# A nanobody on the helices of a nucleotidyltransferase family protein

The surface this nanobody covers is almost entirely helical, with leucines and a valine set among charged and polar side chains. It belongs to the target, a nucleotidyltransferase family protein from Sulfuricurvum sp., and the sequence shown may be just one domain.

Target sequence: MVATNDILVKLRELKPLLAERYALTRIGLFGSFARNEASESSDIDVVVEMEGKFRSYLEVQDLLEQSLSHKIDLIRLHDHMRPRFKNRILQEALYV

Starting nanobody: EVQLVESGGGLVQAGGSLRLSCVASGITLSDSVNAWYRQPPGNERDWVATIVNSITAYADSVKGRFTVSRDNAKNTLYLQMNSLEPEDTATYYCWDLKKNIWGQGTLVTVSS

Predicted starting complex, target first:
């Protein structure tokens, strides 16, 4: 099972590429991996602030899945999210 | 054993060119994300370029001057550095994401 710290290190090293190609400004881990409660079947929950193009969202999801060799649940922060959901992510996430 | 070995560094005049190589053993580079980083004297390691599949990305400071590539048959990562500037002086490291390993580095010194 992949360790949370290993994921964070890989996200940190991927951040510059994502910033350059997708205008990414923040990336973090949340959900079960951030709470250290993940099982082998858990998806890796990743939160980003980046450009809102749907094609870019799909490309980042694919790149992260290839890079981490794991299923990724990618959430892009935006102003139209339900406030309580957004706030929970911001409080829970481990940003790199 | 998994190993990355950089080579091709040296002393070069401003405006010159160098090609760095990073030979991998015990791991297949084509299955991974690979990058070049550099550490200027007395500073932290800075990102230079990344390659994944056919996608490349570069730090603003090296765009148009540096090119990252891979030769999958030779399991080797390259960095072609043109129009070198004194600010490019650093130890250059290659990195593999899948194994999260670094080479030992190759020193590039650009004199004015």
């Amino acid at each position: 099972m992949v360790a949370t710290n290993d994921i964070l290190v890989k996200l940190r090293e991927l951040k510059p590429l994502l910033a350059e190609r997708y205008a990414l400004t923040r990336i973090g881990l949340f959900g079960s991996f951030a709470r250290n409660e993940a099982s082998e079947s858990s998806d890796i929950d990743v939160v980003v602030e980046m450009e809102g193009k749907f094609r870019s969202y799909l490309e980042v999801q694919d790149l992260l899945e290839q890079s981490l060799s794991h299923k990724i649940d990618l959430i892009r922060l935006h102003d139209h999210m339900r406030p309580r959901f957004k706030n929970r992510i911001l409080q829970e996430a481990l940003y790199v | 054993e998994v190993q990355l070995v950089e080579s091709g560094g040296g002393l070069v005049q401003a405006g010159g060119s160098l090609r760095l190589s990073c030979v991998a053993s015990g791991i297949t580079l084509s299955d991974s994300v690979n990058a070049w980083y550099r550490q200027p004297p007395g500073n932290e390691r800075d990102w230079v370029a990344t390659i994944v599949n056919s996608i490349t990305a570069y730090a603003d400071s090296v765009k148009g001057r540096f090119t990252v590539s891979r030769d999958n048959a030779k399991n080797t990562l390259y960095l072609q550095m043109n129009s070198l500037e004194p600010e490019d002086t650093a130890t250059y490291y290659c990195w593999d994401l899948k194994k999260n390993i670094w080479g030992q580095g190759t020193l590039v010194t650009v004199s004015s």

All structures and binding effects described here come from computation rather than experiment. Residues are numbered sequentially along each chain, not by an antibody scheme. Mutations are always in the binder, and each trial is compared with the parent, the best design so far.

## CDR2 and CDR3 against the helices

Problem 1. What do T50V and T56S do together in CDR2?

Solution. They are predicted to weaken binding greatly. In the parent, T50 rests on target L17 and T56 makes a backbone hydrogen bond with target R21. The variant cannot be placed reliably, and neither mutation can be blamed alone.

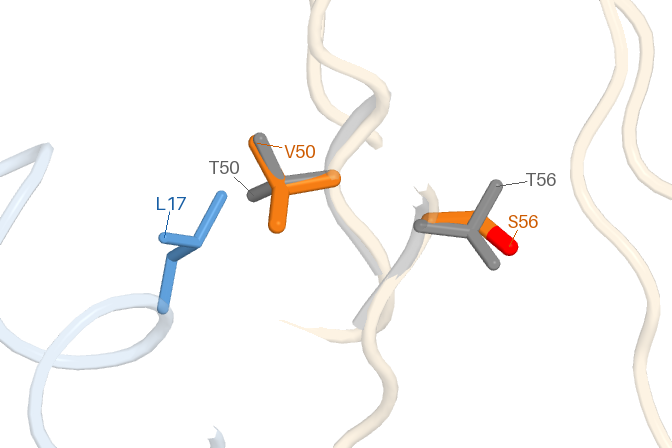
T50V and T56S overlaid on the parent's pose near target L17, with old side chains gray, new ones orange and target residues blue. Only one of the repeated predictions is pictured each time, with dashes for its possible hydrogen bonds; the discussion ignores those that don't recur across predictions.

Problem 2. How does L97F in CDR3 fare?

Solution. It is expected to reduce affinity. L97 fits against target K10, L14 and S67. A larger, rigid ring may be hard to accommodate in this parent, though its placement is uncertain.

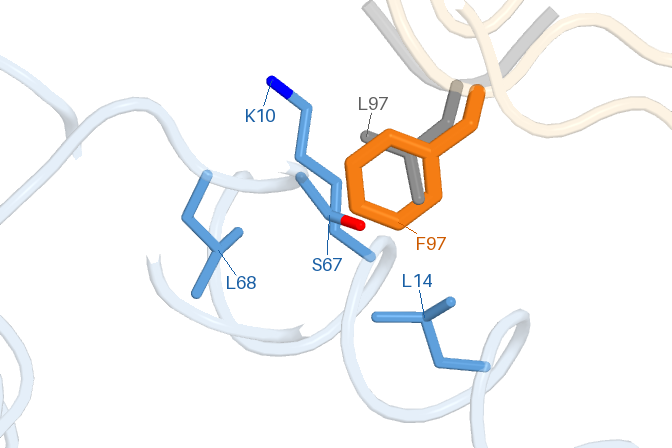
L97F beside target K10, L14, S67 and L68.

Problem 3. What follows from N53S in CDR2 with N100K in CDR3?

Solution. The pair is predicted to destabilize the complex, leaving no dependable pose. N53 hydrogen-bonds to target Q66, while N100 only grazes target V9. Serine may be too short for that bond, or lysine may repel target K10.

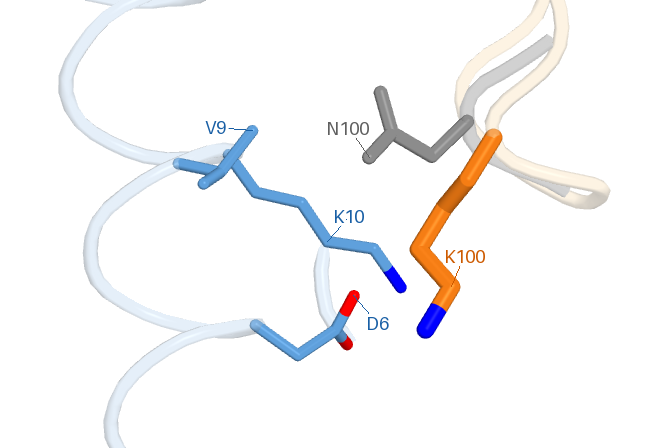
N100K overlaid on the parent's pose, near target D6, V9 and K10.

Problem 4. What if N53R accompanies L97V?

Solution. Reduced affinity is expected. The new contacts are uncertain, but arginine could disrupt the bond to target Q66, and the shorter valine could fall short of target L14.

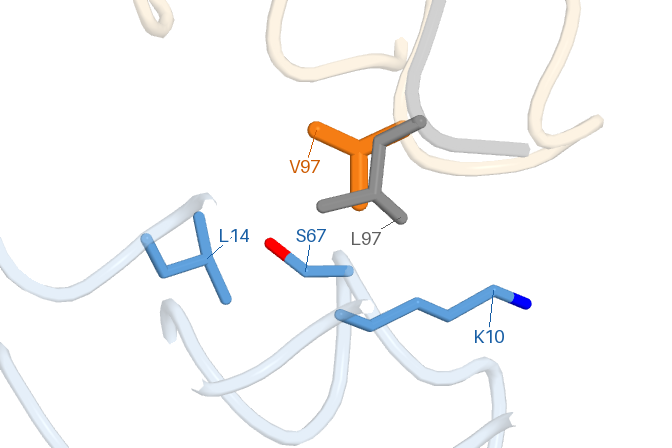
L97V with target K10, L14 and S67.

Problem 5. Does exchanging isomers, I55L in CDR2 and L97I in CDR3, matter?

Solution. The exchange is predicted to weaken binding. I55 lies against target R21, and L97 against target K10, L14 and S67. Size and hydrophobicity are preserved, so branching may matter at either site, though no reliable pose shows how.

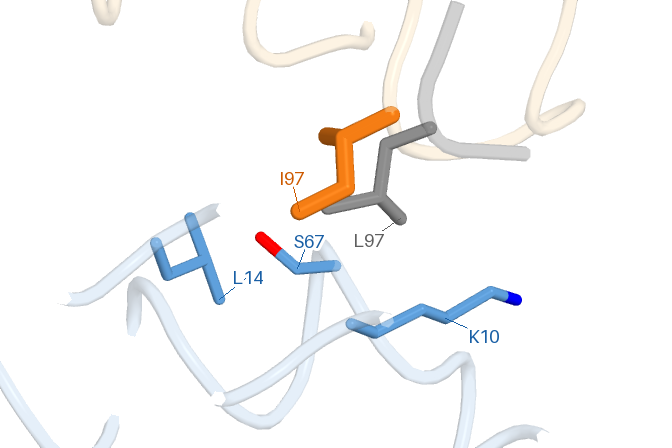
L97I with target K10, L14 and S67.

Problem 6. What does T50N do alone?

Solution. It is expected to reduce affinity sharply, and the binding geometry becomes unclear. Threonine offers both a methyl group, suited to target L17, and a hydroxyl. Asparagine lacks the first and the valine of trial 1 lacks the second, so both may count.

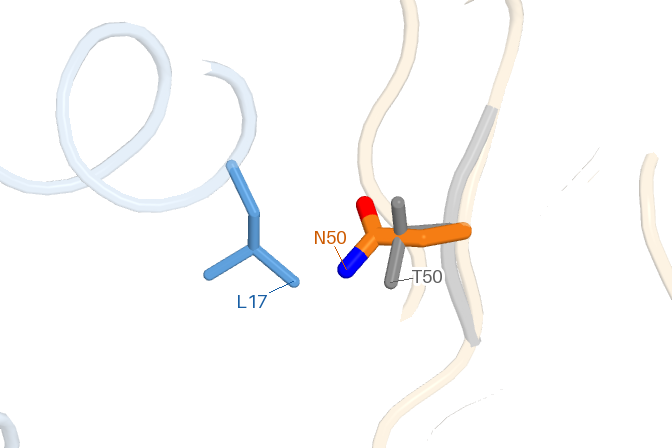
T50N overlaid on the parent's pose beside target L17.

## CDR3 near target D6, V9 and K10

Problem 7. How does the complex respond to K98E and N100D?

Solution. Strong destabilization is predicted. In the parent, K98 only brushes target K10 and S69, and N100 skims target V9. The variant has no trustworthy pose, but its added negative charge may be repelled by target D6.

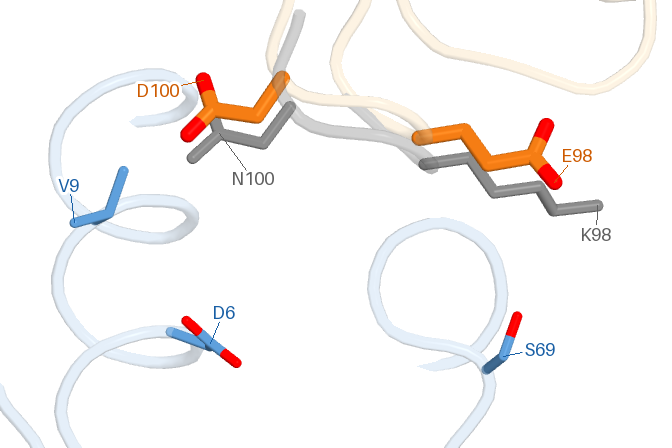
K98E and N100D near target D6, V9 and S69.

Problem 8. What about N100M?

Solution. This mutation is predicted to strengthen binding, and the variant becomes the parent. Where asparagine hardly reaches target V9, methionine lies across target D6, V9 and K10. Its flexible, nonpolar chain probably suits the valine and the carbon portions of the charged residues. Elsewhere, binder V52 gains contact with target L63.

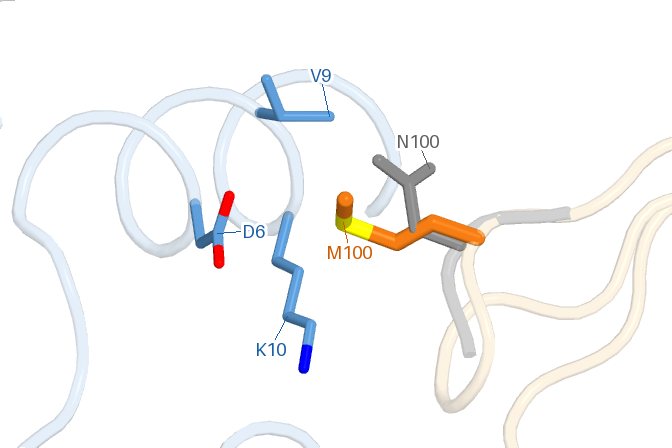
N100M with target D6, V9 and K10.

Problem 9. With M100 in place, what does L97F do?

Solution. It is expected to reduce affinity. F97 gains a backbone hydrogen bond to target K10 and touches target E13 and L14, but gives up leucine's packing against target K10 and S67. Binder V33 also leaves target L14. The lost packing apparently outweighs the gains.

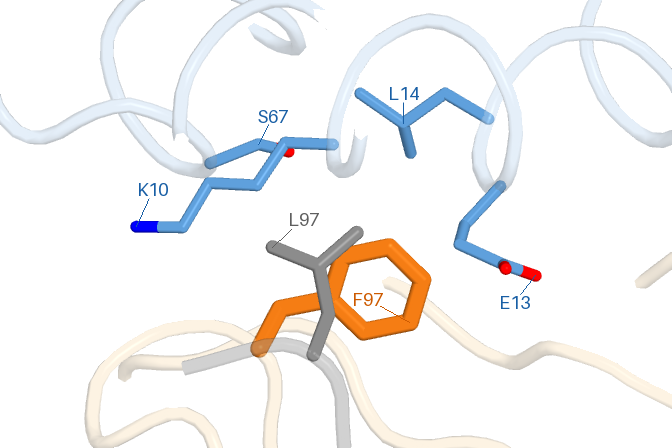
L97F among target K10, E13, L14 and S67.

## The CDR2 loop

Problem 10. What is the effect of I55K?

Solution. Binding is predicted to weaken greatly. In this parent, I55 covers target L17 and R21. Lysine's position is unresolved, but it plausibly trades nonpolar contact for repulsion from the arginine.

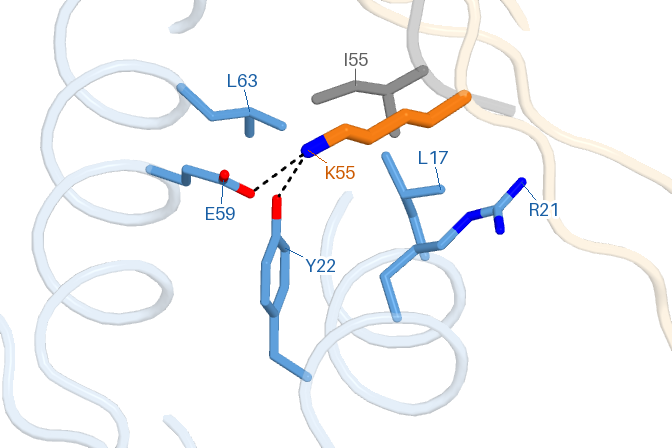
I55K near target L17, R21, Y22, E59 and L63.

Problem 11. And I55T?

Solution. It is predicted to destabilize the complex. Threonine still meets target R21 but no longer reaches target L17, suggesting that isoleucine's nonpolar reach is useful. Having no charge may explain why it costs less than lysine.

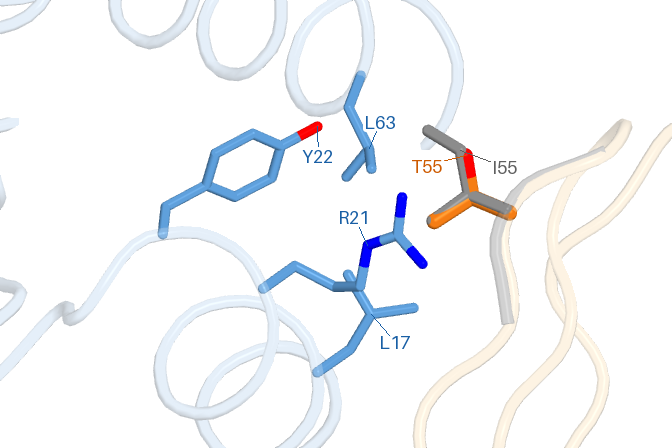
I55T near target L17, R21, Y22 and L63.

Problem 12. What does the neighboring mutation S54R bring?

Solution. Affinity is expected to stay about the same, and the parent is kept. Neither serine nor arginine makes a lasting contact with the target, which probably explains the tolerance.

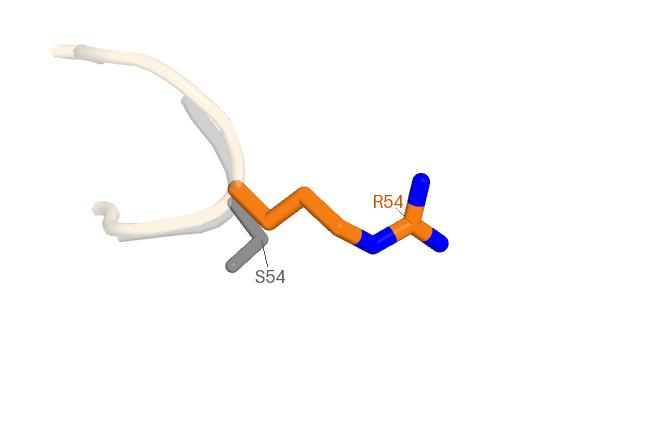
S54R, with no target residue close enough to draw.

## The three CDRs across the helical face

Problem 13. What happens when V52T in CDR2 is paired with L97F?

Solution. Together they are expected to enhance affinity, and both are carried forward. T52 only skims target L63 and Q66, whereas valine packs against that leucine. F97 now combines the backbone hydrogen bond to target K10 with packing on target K10, E13, L14 and S67.

Elsewhere, binder V33 shifts from target L14 to target Q66, and framework Y37 gains packing and a backbone hydrogen bond with target E13. Binder N53 loses its bond to target Q66, and binder A57 its contact with target E20. Since L97F alone is unfavorable in the same parent, T52 may let the binder settle in a way that accommodates the ring. V52T is not tested alone.

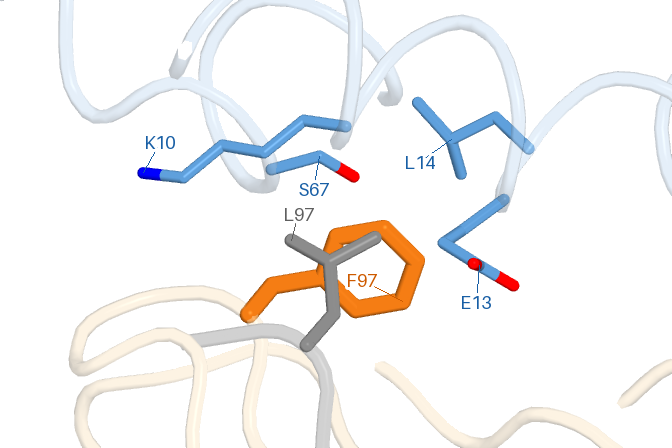
L97F with target K10, E13, L14 and S67.

Problem 14. How does the reversion M100N affect this parent?

Solution. A large drop in affinity is expected, with no reliable pose. Shorter, polar asparagine presumably cannot replace methionine's coverage of target D6, V9 and K10, in agreement with trial 8.

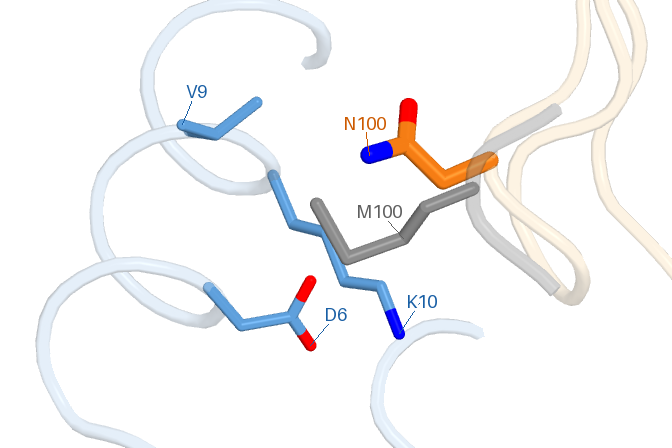
M100N beside target D6, V9 and K10.

Problem 15. What does V33N do in CDR1?

Solution. It is predicted to destabilize the complex severely. Valine's packing against target Q66 and S67 gives way to a hydrogen bond with that serine, while binder K63 gains contact with target E20. The bond may not repay the lost packing and the cost of stripping water from an amide.

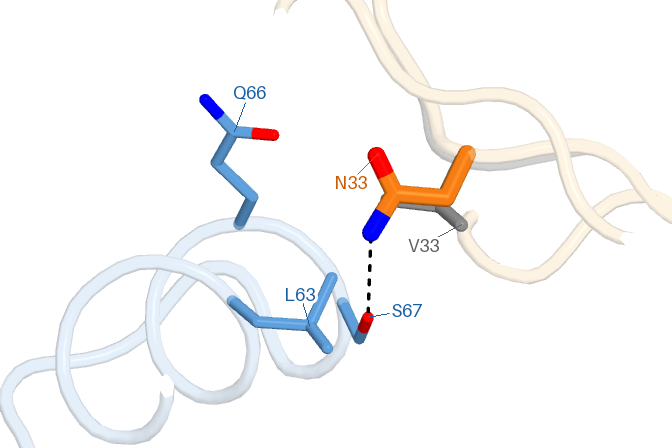
V33N near target L63, Q66 and S67.

Problem 16. How does F97E fare in CDR3?

Solution. Much weaker binding is predicted. F97 spans target K10, E13, L14 and S67. Glutamate cannot be placed with confidence. Although it could pair with the lysine, it would probably put a charge against the leucine and near another glutamate.

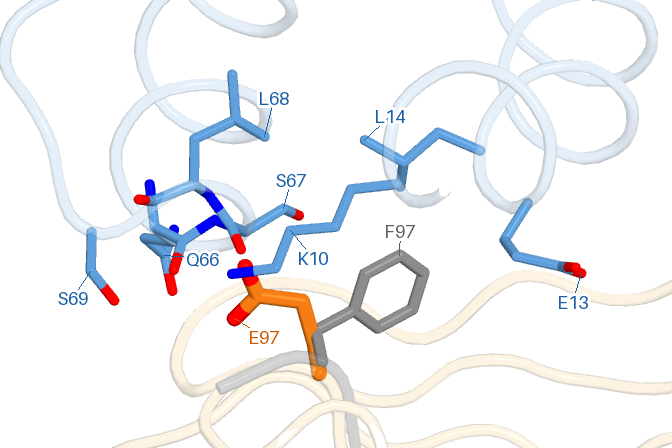
F97E overlaid on the parent's pose, with target residues including K10, E13, L14 and S67.

## CDR2 near target L17, Y22 and Q66

Problem 17. What results from A57Y?

Solution. It is predicted to stabilize the complex and joins the parent. Alanine touches only target L17, whereas tyrosine packs against target L17, R21, Y22 and L63 and hydrogen-bonds to target Y22. A ring with a polar tip seems well matched to this largely nonpolar patch.

Binder N53 and D60 gain backbone hydrogen bonds with target Q66 and E20, respectively. In exchange, binder I55 leaves target R21, and binder Y37 keeps only its bond to the backbone of target E13.

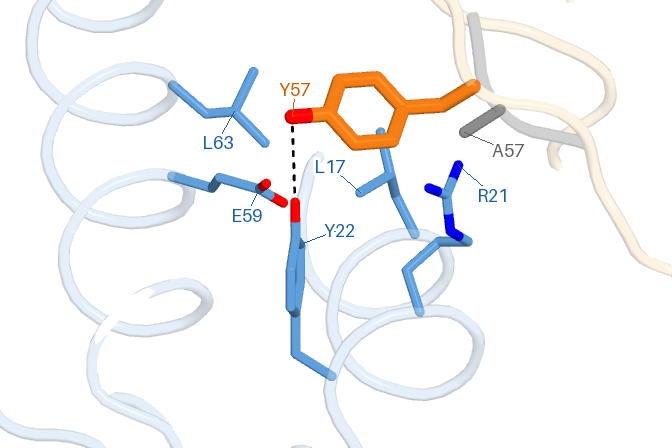
A57Y among target L17, R21, Y22, E59 and L63.

Problem 18. What do N53D and Y57A do together?

Solution. They are expected to reduce affinity greatly, and the pose becomes uncertain. Alanine removes the ring that trial 17 favors. Aspartate adds a charge where N53 bonds to target Q66, but its share of the loss is unknown.

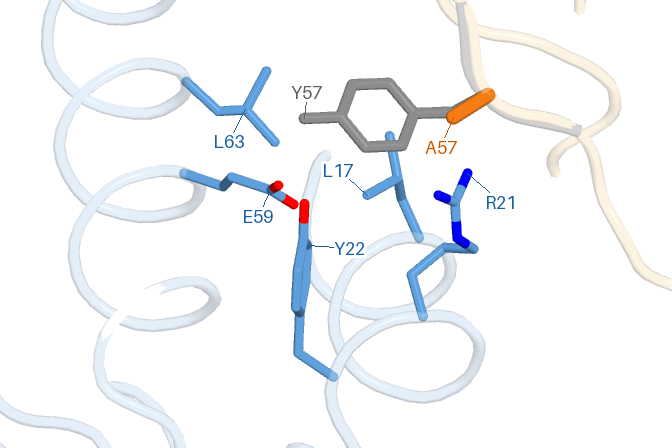
Y57A overlaid on the parent's pose, near target L17, R21, Y22, E59 and L63.

## The whole interface

The best design comes from trial 17. It carries V52T, A57Y, L97F and N100M, and is predicted to bind far more strongly than the starting nanobody.

Final sequence: EVQLVESGGGLVQAGGSLRLSCVASGITLSDSVNAWYRQPPGNERDWVATITNSITYYADSVKGRFTVSRDNAKNTLYLQMNSLEPEDTATYYCWDFKKMIWGQGTLVTVSS

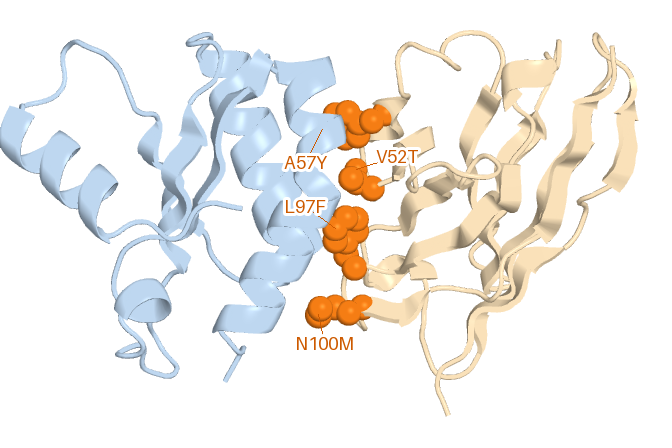
The final complex, with the target pale blue, the binder pale orange and side chains that differ from the start as orange spheres.

Against this target, the predictions favor broad packing by uncharged side chains. Binder position 100 does best with methionine over target D6, V9 and K10, and position 57 with tyrosine against target L17, R21, Y22 and L63. Position 97 favors a hydrophobic residue on target L14: leucine, or phenylalanine when binder T52 accompanies it.

They also favor keeping the compact binder residues V33 and T50. Framework Y37, W95 and W102 meet target E13, and framework W47 covers target P16, L17 and E20, though no trial varies them. Binder position 54 tolerates arginine without a predicted gain.

The predictions argue against asparagine at binder positions 33, 50 and 100, lysine or threonine at 55, and glutamate at 97 or paired acids at 98 and 100. On this surface, a new hydrogen bond appears to help when it comes with added packing, and seldom when it replaces packing.